A phenylalanine in a short, largely hydrophobic loop marks this site on the target, a eukaryotic glucosyltransferase 24 catalytic domain-containing protein. Beside the loop runs a strand whose backbone is available for pairing.

Target sequence: MFLDVLFPLDVRKMIYVDADQIVLTDLMELMELDLGGAPYGFTPFCDSRTSMEGFRFWKKGYWANHLAGRKYHISALYVIDLVKFRQIAAGDRLRGQYQGLSSDPNSLSNLDQDLPNNMIHQVRIKSLPQEWLWCETWCDDASKPYAKTIDLVS

Starting binder, a 67-residue minibinder: QRRYTIRRFLIILEYRDKNGKTKYFAATIYLYQDDDGRAGASVRIVDGDDDDIADLLRRRLRRLLRQ

A model of the two together, with the target as the first chain:
């Protein structure tokens, strides 16, 4: 994750959205969302489609232990407070961990998504409201009318 | 010569202009690779009129993709 080095210091906040999503509301709502002092926000994997519980890999094994009750987050949409991100050197911390993990043959296989979740204890994640990434795989049908974005591929 | 889009995403930036006023910029970014394995990026402005930001993004993305 290197987007913090792309932008000059006068850029204060950014939103990322994978192109595979349907956006149903003004993304300024996300730009204005209070991150509660966290450097960035991601949406957790949705728990409400209970028929999929057996496939929620993050609730077992390595991730269950590592997250210690925290949620596992999706990288398809996120917001970064670049002022805070730079203030705590979050970019350098993430890149340092990436370097270590990428050189380890036992390292995590999906570093773009796995890295923020792996670093959750050092670089805090604001869990975004679930309406900011509804998907048919993980979310129940009753929540769909409230979705602000819909993920077509997760 | 062929190009293959490997990633497409939207970014929205909040920034301060030279007068300290809050401004917004939105663009679709296309990351691609050609048959020679060379990576590239294109930036399509969606909202905002700051060509300087778009040009800066194009230059910095090109530099990052050269690794």
């Amino acid at each position: 994750m290197f987007l913090d080095v792309l932008f000059p210091l006068d850029v204060r906040k950014m939103i990322y959205v994978d192109a595979d999503q349907i956006v149903l509301t003004d993304l300024m709502e996300l730009m204005e969302l209070d991150l509660g002092g966290a450097p960035y926000g991601f949406t957790p994997f949705c728990d409400s489609r209970t028929s999929m519980e057996g496939f929620r890999f993050w609730k077992k094994g390595y991730w269950a232990n590592h997250l210690a009750g925290r949620k596992y987050h999706i990288s398809a949409l996120y917001v970064i407070d670049l002022v805070k991100f730079r203030q705590i050197a979050a970019g350098d911390r993430l890149r340092g961990q990436y370097q270590g993990l990428s050189s380890d043959p036992n390292s995590l296989s999906n570093l773009d998504q796995d890295l923020p979740n792996n670093m959750i204890h050092q670089v805090r994640i604001k869990s975004l409201p679930q309406e900011w990434l509804w998907c048919e795989t993980w979310c129940d049908d009753a929540s769909k009318p409230y979705a602000k974005t819909i993920d077509l591929v997760s | 010569q062929r190009r293959y889009t490997i990633r497409r995403f939207l970014i929205i930036l909040e920034y301060r202009d030279k007068n300290g006023k809050t401004k917004y910029f939105a663009a679709t970014i296309y990351l691609y690779q050609d048959d020679d394995g060379r990576a590239g990026a294109s930036v399509r402005i969606v909202d905002g009129d700051d060509d300087d930001i778009a040009d800066l993004l194009r230059r910095r993305l090109r530099r990052l993709l050269r690794q």

The binder's first strand pairs with the target strand, while its helix lies against the loop around target Phe7. All structures and outcomes here are computed predictions, not measurements. Each candidate is compared with the parent sequence, the best design so far, and its substitutions are carried forward only if it improves on that parent.

## Candidate 1: strand and helix

F9L/R16P/L56V/L61M changes binder residues that touch target Tyr16, Arg12, Pro8 and Leu6, respectively; Arg16 also makes a backbone hydrogen bond with target Asp10. With these in place, predicted binding falls. Leu9 and Met61 keep their partners, Val56 leaves target Pro8, and binder Thr22 gains a hydrogen bond to target Arg12. Pro16, lacking an amide hydrogen, loses the backbone bond, a plausible but unisolated cause.

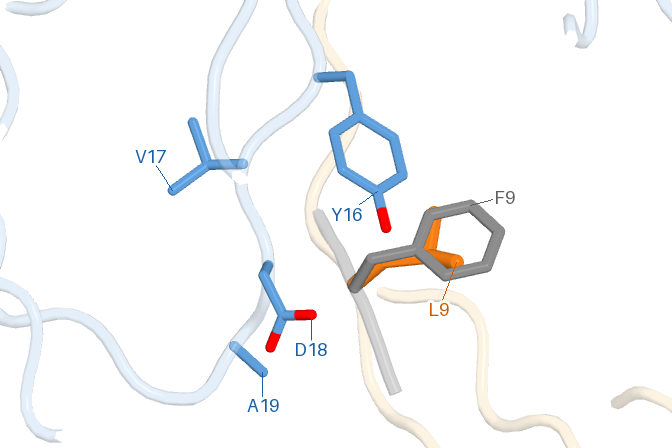
F9L near target Tyr16, Val17, Asp18 and Ala19, with the old side chain gray, the new one orange and target residues blue. Each close-up shows one of several predicted models, with close polar atoms joined by dashes; the text follows the consensus of the predictions, so the two can differ.

## Candidate 2: position 57

L57I replaces a helix leucine that rests against target Leu6 and Phe7. The model suggests it makes no real difference to binding. Ile57 retains only Phe7, and binder Arg60 loses its hydrogen bond to the target Leu6 backbone, so neither lost contact seems essential.

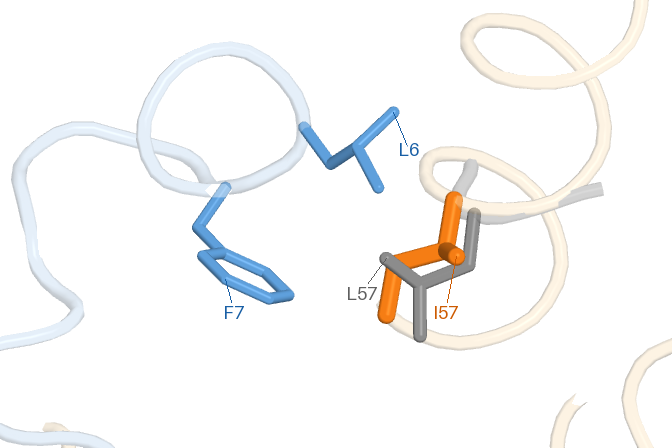
L57I beside target Leu6 and Phe7.

## Candidate 3: position 56

L56V shortens the helix residue covering target Pro8. The variant is expected to bind about as well as the parent sequence. Val56 still reaches the proline ring, which apparently accepts a smaller hydrophobic partner.

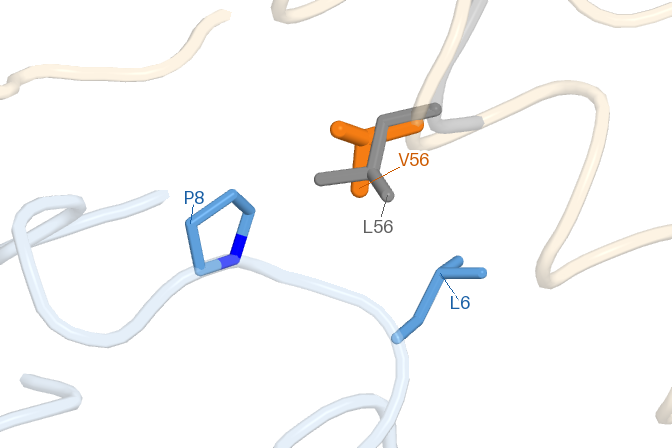
L56V with target Leu6 and Pro8.

## Candidate 4: position 60

R60M removes a helix arginine that touches target Leu6 and hydrogen-bonds to the backbone of target Val5 and Leu6. In the model, the variant engages the target about as strongly as its parent. Met60 contacts target Leu6 and Phe7, while binder Leu61 loses Leu6. Nonpolar contact may offset the missing hydrogen bonds, or they may be worth little.

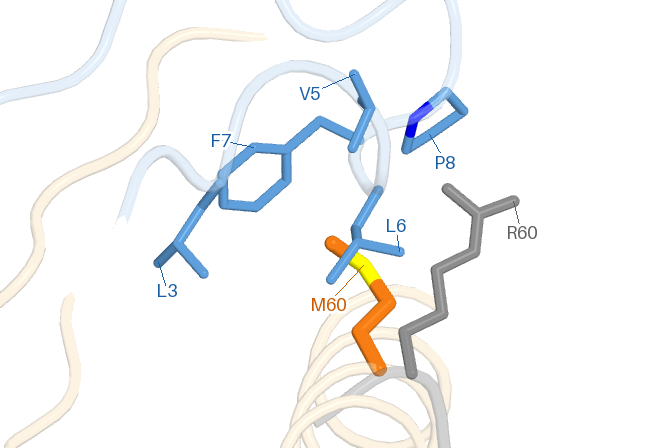
R60M among target Val5, Leu6, Phe7 and Pro8.

## Candidate 5: position 8

R8K alters a strand residue that lies against target Ala19 and pairs with its backbone. If it is introduced, the predicted verdict is no change. Lys8 keeps both interactions, as suits a hydrogen bond made by the main chain.

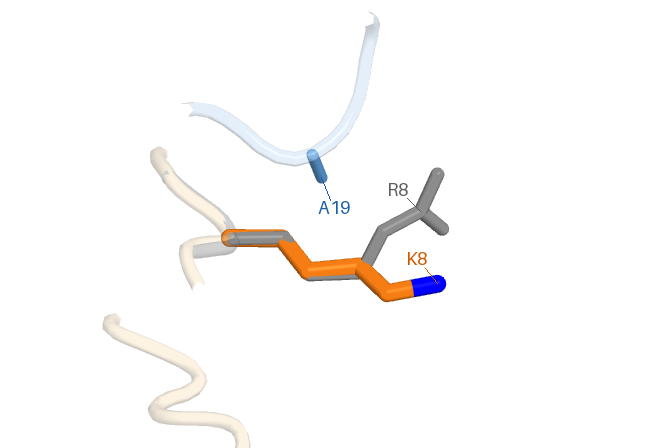
R8K next to target Ala19.

## Candidate 6: charge at position 60

R60E reverses the charge of the helix residue bonded to the backbone of target Val5 and Leu6. With R60E in place, computed binding stays level. Glu60 loses those bonds but still touches Leu6. Taken with R60M, this suggests that neither the positive charge nor the hydrogen bonding matters much.

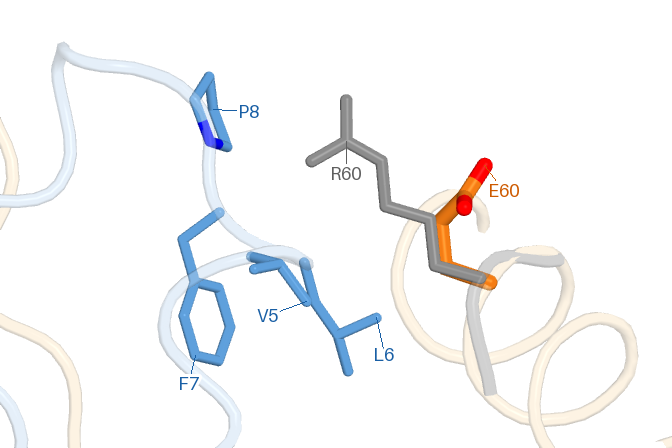
R60E beside target Val5, Leu6, Phe7 and Pro8.

## Candidate 7: position 12

I12F enlarges a strand residue that pairs with target Ile15 and touches target helix residues Leu27 and Met31. It is predicted to make little difference to binding. Phe12 keeps these contacts and adds packing with target Ile15 and Met28, but binder Tyr24 loses Met31. The ring may largely take over its neighbor's work.

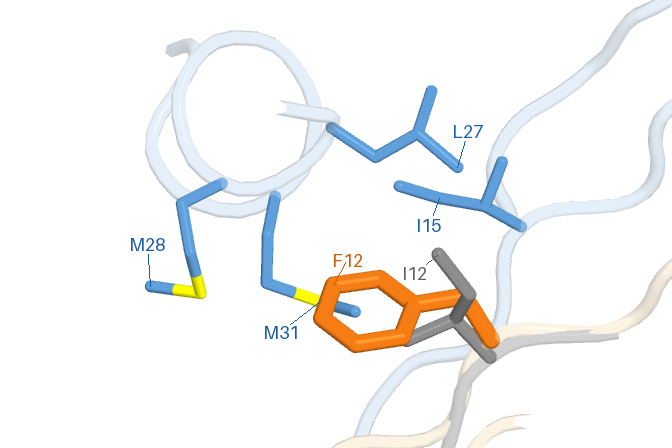
I12F against target Ile15, Leu27, Met28 and Met31.

## Candidate 8: both strands and the helix

R7S/I12F/Y24L/L57W alters Arg7, which hydrogen-bonds to target Tyr16 and forms a salt bridge with target Asp112; Ile12 and Tyr24, which share target Met31; and Leu57, beside target Leu6 and Phe7. The variant is expected to bind far less tightly than its parent. The model cannot place it reliably, leaving no contacts to interpret. I12F alone is tolerated, which implicates the other substitutions or the combination.

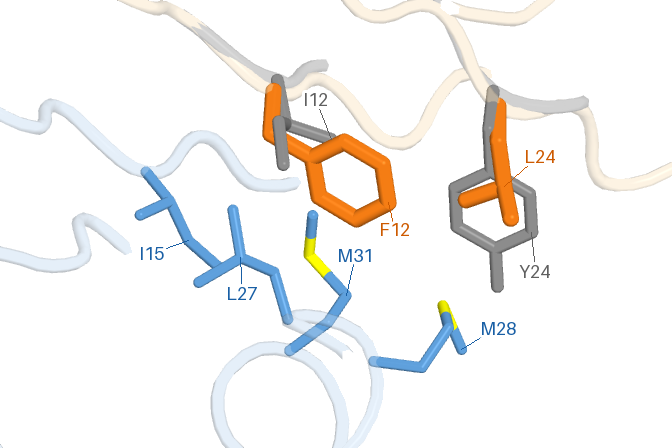
I12F and Y24L near target Ile15, Leu27, Met28 and Met31.

## Candidate 9: four nonpolar positions

I12L/L13N/L56F/L57R changes Ile12, facing target Leu27 and Met31; Leu13, against target Phe7, Val11 and Met14; and the helix leucines over target Leu6, Phe7 and Pro8. As modelled, it engages the target far more weakly than its parent. No dependable binding arrangement emerges. Polar asparagine and charged arginine would both suit the surface around Phe7 poorly, although neither is tested alone.

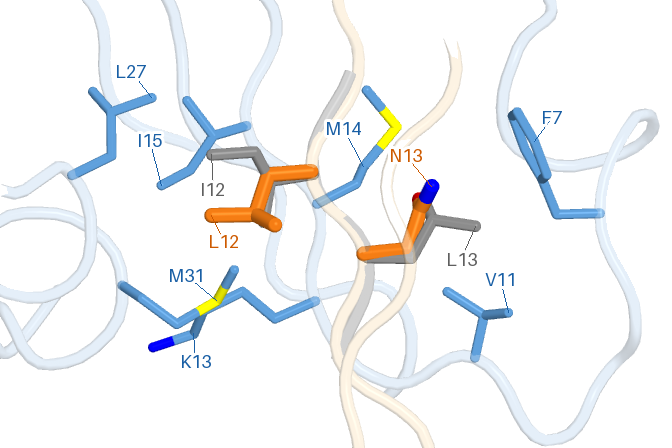
I12L and L13N with target Phe7, Val11, Met14, Ile15, Leu27 and Met31.

## Candidate 10: polar side chains

R7K/F9H/R60Q/L64N changes two strand residues at target Tyr16 and two helix residues at target Leu6. The predicted verdict is severe impairment. Lys7 keeps only the salt bridge to target Asp112, while His9 gains hydrogen bonds to target Tyr16 and Asp18. Gln60 and Asn64 merely graze the target, and binder Ile11 and Leu61 lose target Phe7 and Leu6, respectively. The new polar bonds seemingly cannot repay the lost hydrophobic contact.

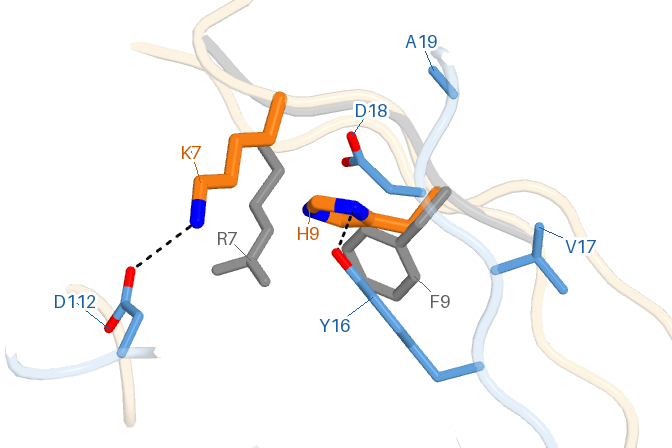
F9H and R7K near target Tyr16, Asp18 and Asp112.

## Candidate 11: position 53

I53L changes a helix residue that has no consistent contact with the target. With I53L in place, predicted binding rises. Leu53 settles against target Pro8. Leucine branches farther from the backbone than isoleucine and favors helices more, so both shape and helix stability may contribute. This candidate becomes the parent sequence.

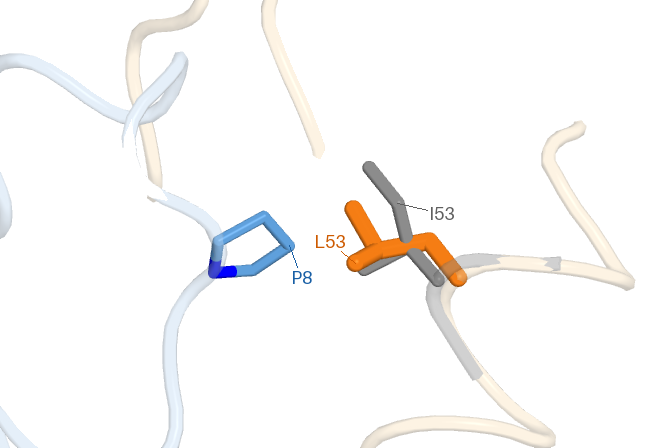
I53L beside target Pro8.

## Candidate 12: position 64

L64P replaces a late helix residue that, in the new parent, only brushes target Val5 and Leu6. It is predicted to impair binding. Pro64 makes no lasting target contact, and binder Leu57 loses target Leu6. Because the original contact is so light, the likelier cause is proline disturbing the helix.

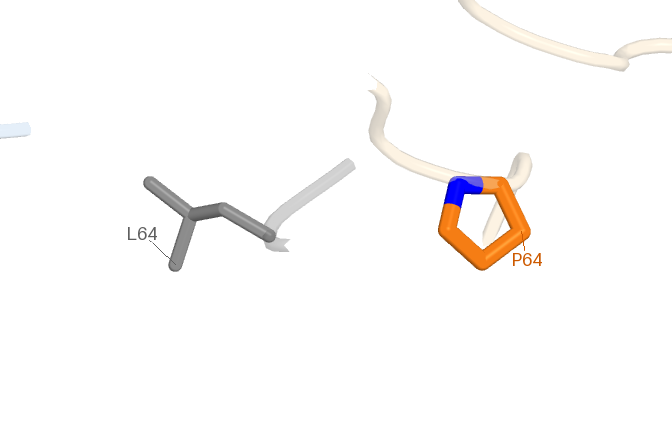
L64P, with the old binder overlaid on the new pose and no target residue near enough to draw.

## Candidate 13: aromatic rings and a serine

L13F/Y15F/R60S/L64W changes Leu13, against target Phe7, Val11 and Met14; Tyr15, also on Val11; and two helix residues near target Leu6. The variant is expected to bind much less tightly than its parent. Phe13, Phe15 and Ser60 preserve their contacts, and Trp64 reaches target Met1 and Leu6. Binder Leu10 loses target Val17 and Leu57 loses target Leu6, but such modest shifts do not explain so large a decline.

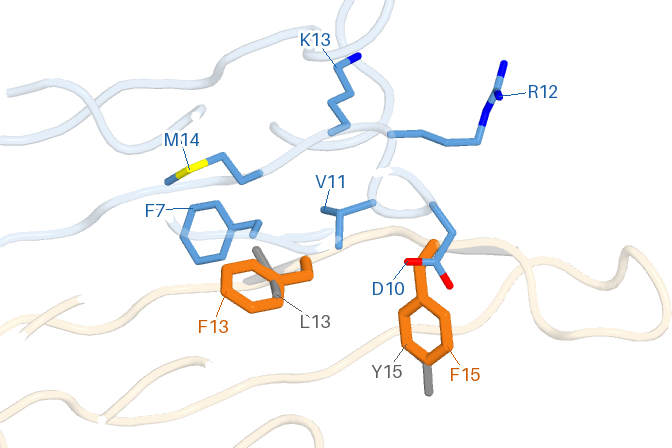
L13F and Y15F with target Phe7, Val11 and Met14.

## Candidate 14: along the pairing strand

F9M/I11T/I12M/E14G alters residues touching target Leu3 and Tyr16 (Phe9), Phe7 (Ile11) and Met31 (Ile12 and Glu14). Glu14 also pairs with the backbone of target Arg12 and Lys13. In the model, this variant engages the target far less strongly than its parent, and its placement is uncertain. Glycine may loosen the strand and threonine may weaken its hydrophobic face, but their effects cannot be separated.

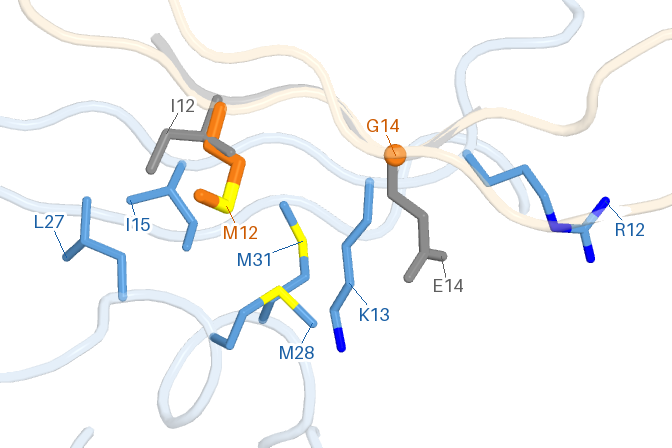
I12M and E14G near target Arg12, Lys13, Ile15, Leu27 and Met31.

## Candidate 15: charge, size and backbone

R7D/I11F/Y24P/L64M changes Arg7, bonded to target Tyr16 and Asp112; Ile11, on target Phe7; Tyr24, on target Met28 and Met31; and Leu64, lightly against target Val5 and Leu6. The computed verdict is a large impairment. Phe11 spreads across target Leu3, Leu6, Phe7, Met14 and Tyr16, and Met64 meets target Phe2 and Leu6. However, Asp7 loses both bonds and sits near the like-charged target Asp18, while Pro24 leaves the interface. Repulsion, a distorted second strand or crowding could each outweigh the added contact.

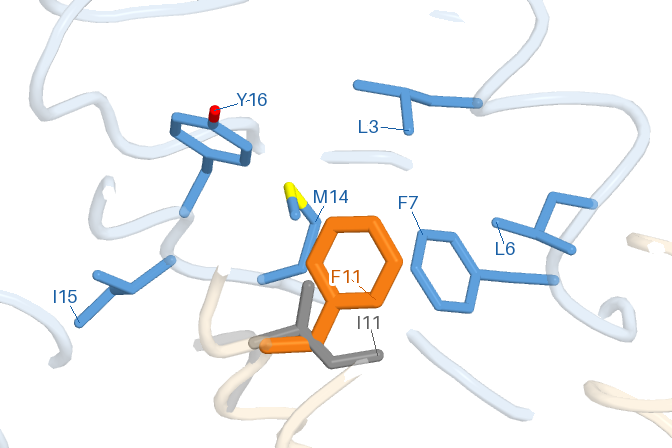
I11F among target Leu3, Leu6, Phe7, Met14 and Tyr16.

## Candidate 16: position 7

R7H replaces the strand arginine that links to target Tyr16 and Asp112. With R7H in place, predicted binding holds level. His7 keeps the Tyr16 hydrogen bond without the salt bridge. That bridge appears dispensable, although new contacts from binder Leu64 and Leu65 to target Phe2 and Leu108, respectively, may compensate.

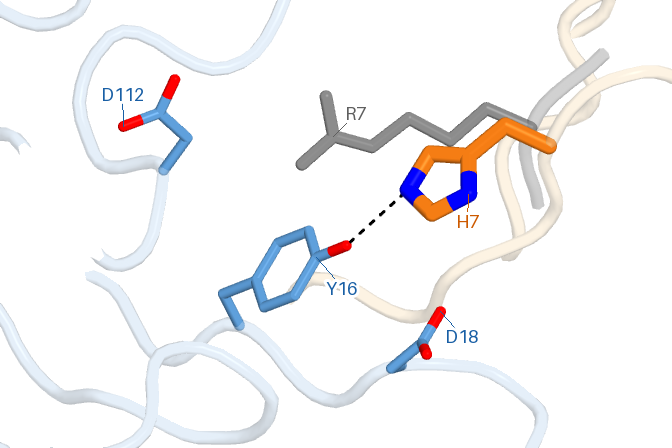
R7H with target Tyr16, Asp18 and Asp112.

## Candidate 17: position 26

A26T changes a second-strand residue with no regular partner on the target. It is expected to make essentially no difference to binding. Thr26 also stays clear of the interface, and small contact gains and losses elsewhere apparently balance out.

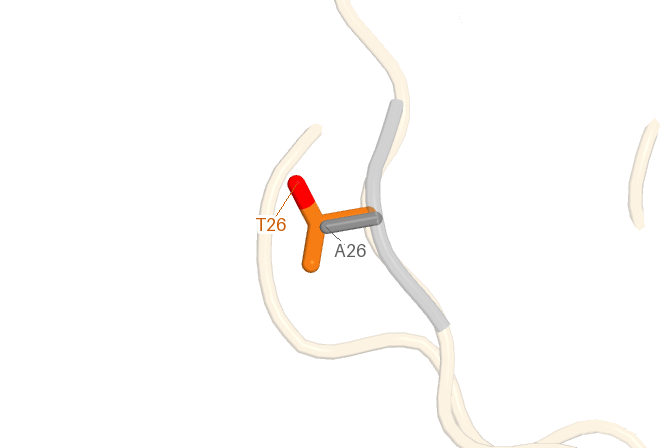
A26T, with no target residue close enough to show.

## Candidate 18: a smaller residue at position 12

I12V trims the strand residue touching target Leu27 and Met31. The variant is predicted to bind about as tightly as its parent. Val12 loses Leu27 but retains Met31 and the backbone bond with target Ile15. Since phenylalanine is also tolerated, the size of this hydrophobic side chain seems to matter little.

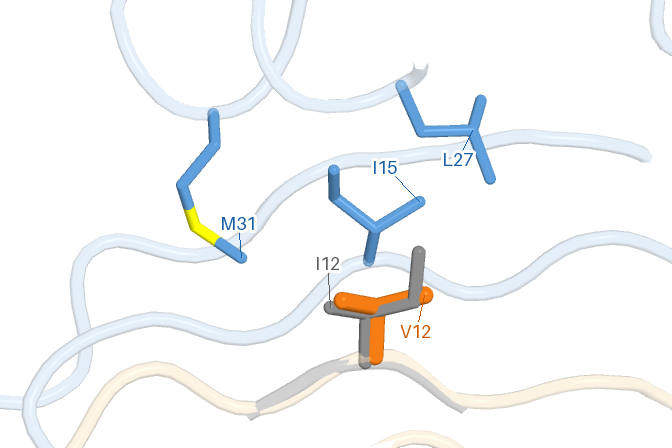
I12V beside target Ile15, Leu27 and Met31.

## Candidate 19: position 8 and the helix

R8Q/L57I/L61A/R62T changes Arg8, paired with target Ala19; Leu57, on target Leu6 and Phe7; Leu61, on target Leu6; and Arg62, which lacks a stable target contact. As modelled, the variant engages the target more strongly than its parent. Gln8 preserves the pairing, Ile57 keeps Phe7, Ala61 just skims Leu6, and Thr62 remains uninvolved. Binder Leu64 now rests firmly on target Leu6, and Arg60 shifts a hydrogen bond from the backbone of target Leu6 to that of Phe7. The helix may seat better, but no single substitution can be credited, and L57I alone is neutral in the starting design. All four are carried forward.

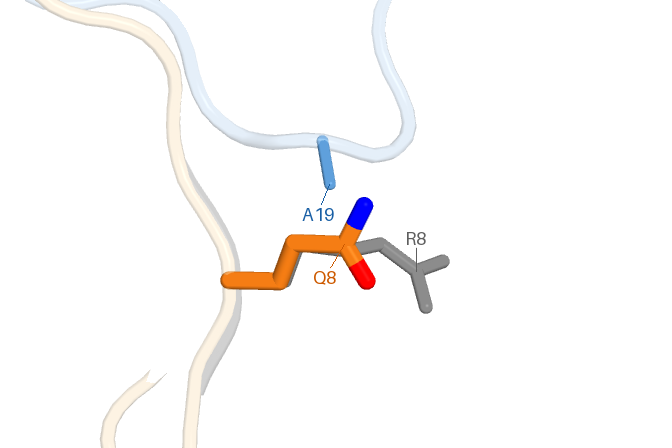
R8Q next to target Ala19.

## What the target asks of a binder

The best design carries R8Q/I53L/L57I/L61A/R62T. Its interface is modelled with confidence, and its predicted binding is far better than that of the starting binder.

Final sequence: QRRYTIRQFLIILEYRDKNGKTKYFAATIYLYQDDDGRAGASVRIVDGDDDDLADLIRRRATRLLRQ

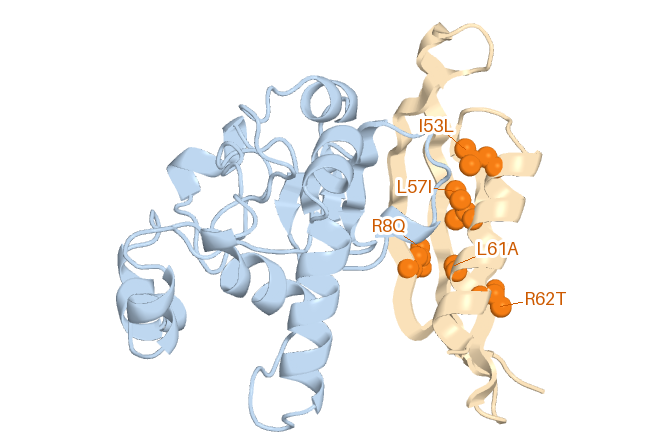
The whole final complex, with the target pale blue, the binder pale orange and side chains that differ from the start as orange spheres.

The predictions favor an unbroken strand in which binder positions 8, 10, 12, 14 and 16 pair with the target backbone from Ala19 back to Asp10. Between them, hydrophobic or aromatic residues at 9, 11, 13 and 15 cover target Tyr16, Phe7, Met14 and Val11, although these positions are varied only in combinations. Position 12 accepts valine, isoleucine or phenylalanine against target Met31, with binder Tyr24 covering neighboring Met28. Position 7 accepts arginine or histidine, both of which hydrogen-bond to target Tyr16.

On the helix, the predictions favor aliphatic side chains facing the loop: leucine at 53 and leucine or valine at 56 for target Pro8, leucine or isoleucine at 57 for target Phe7, and leucine at 64 for target Val5 and Leu6. Position 60 tolerates positive, negative or nonpolar residues.

The predictions argue against proline at 64. Less certainly, since the evidence comes from combined substitutions, they disfavor proline or glycine in the strands, an acidic residue near target Asp18, and polar replacements for the hydrophobic residues facing target Leu6 and Phe7.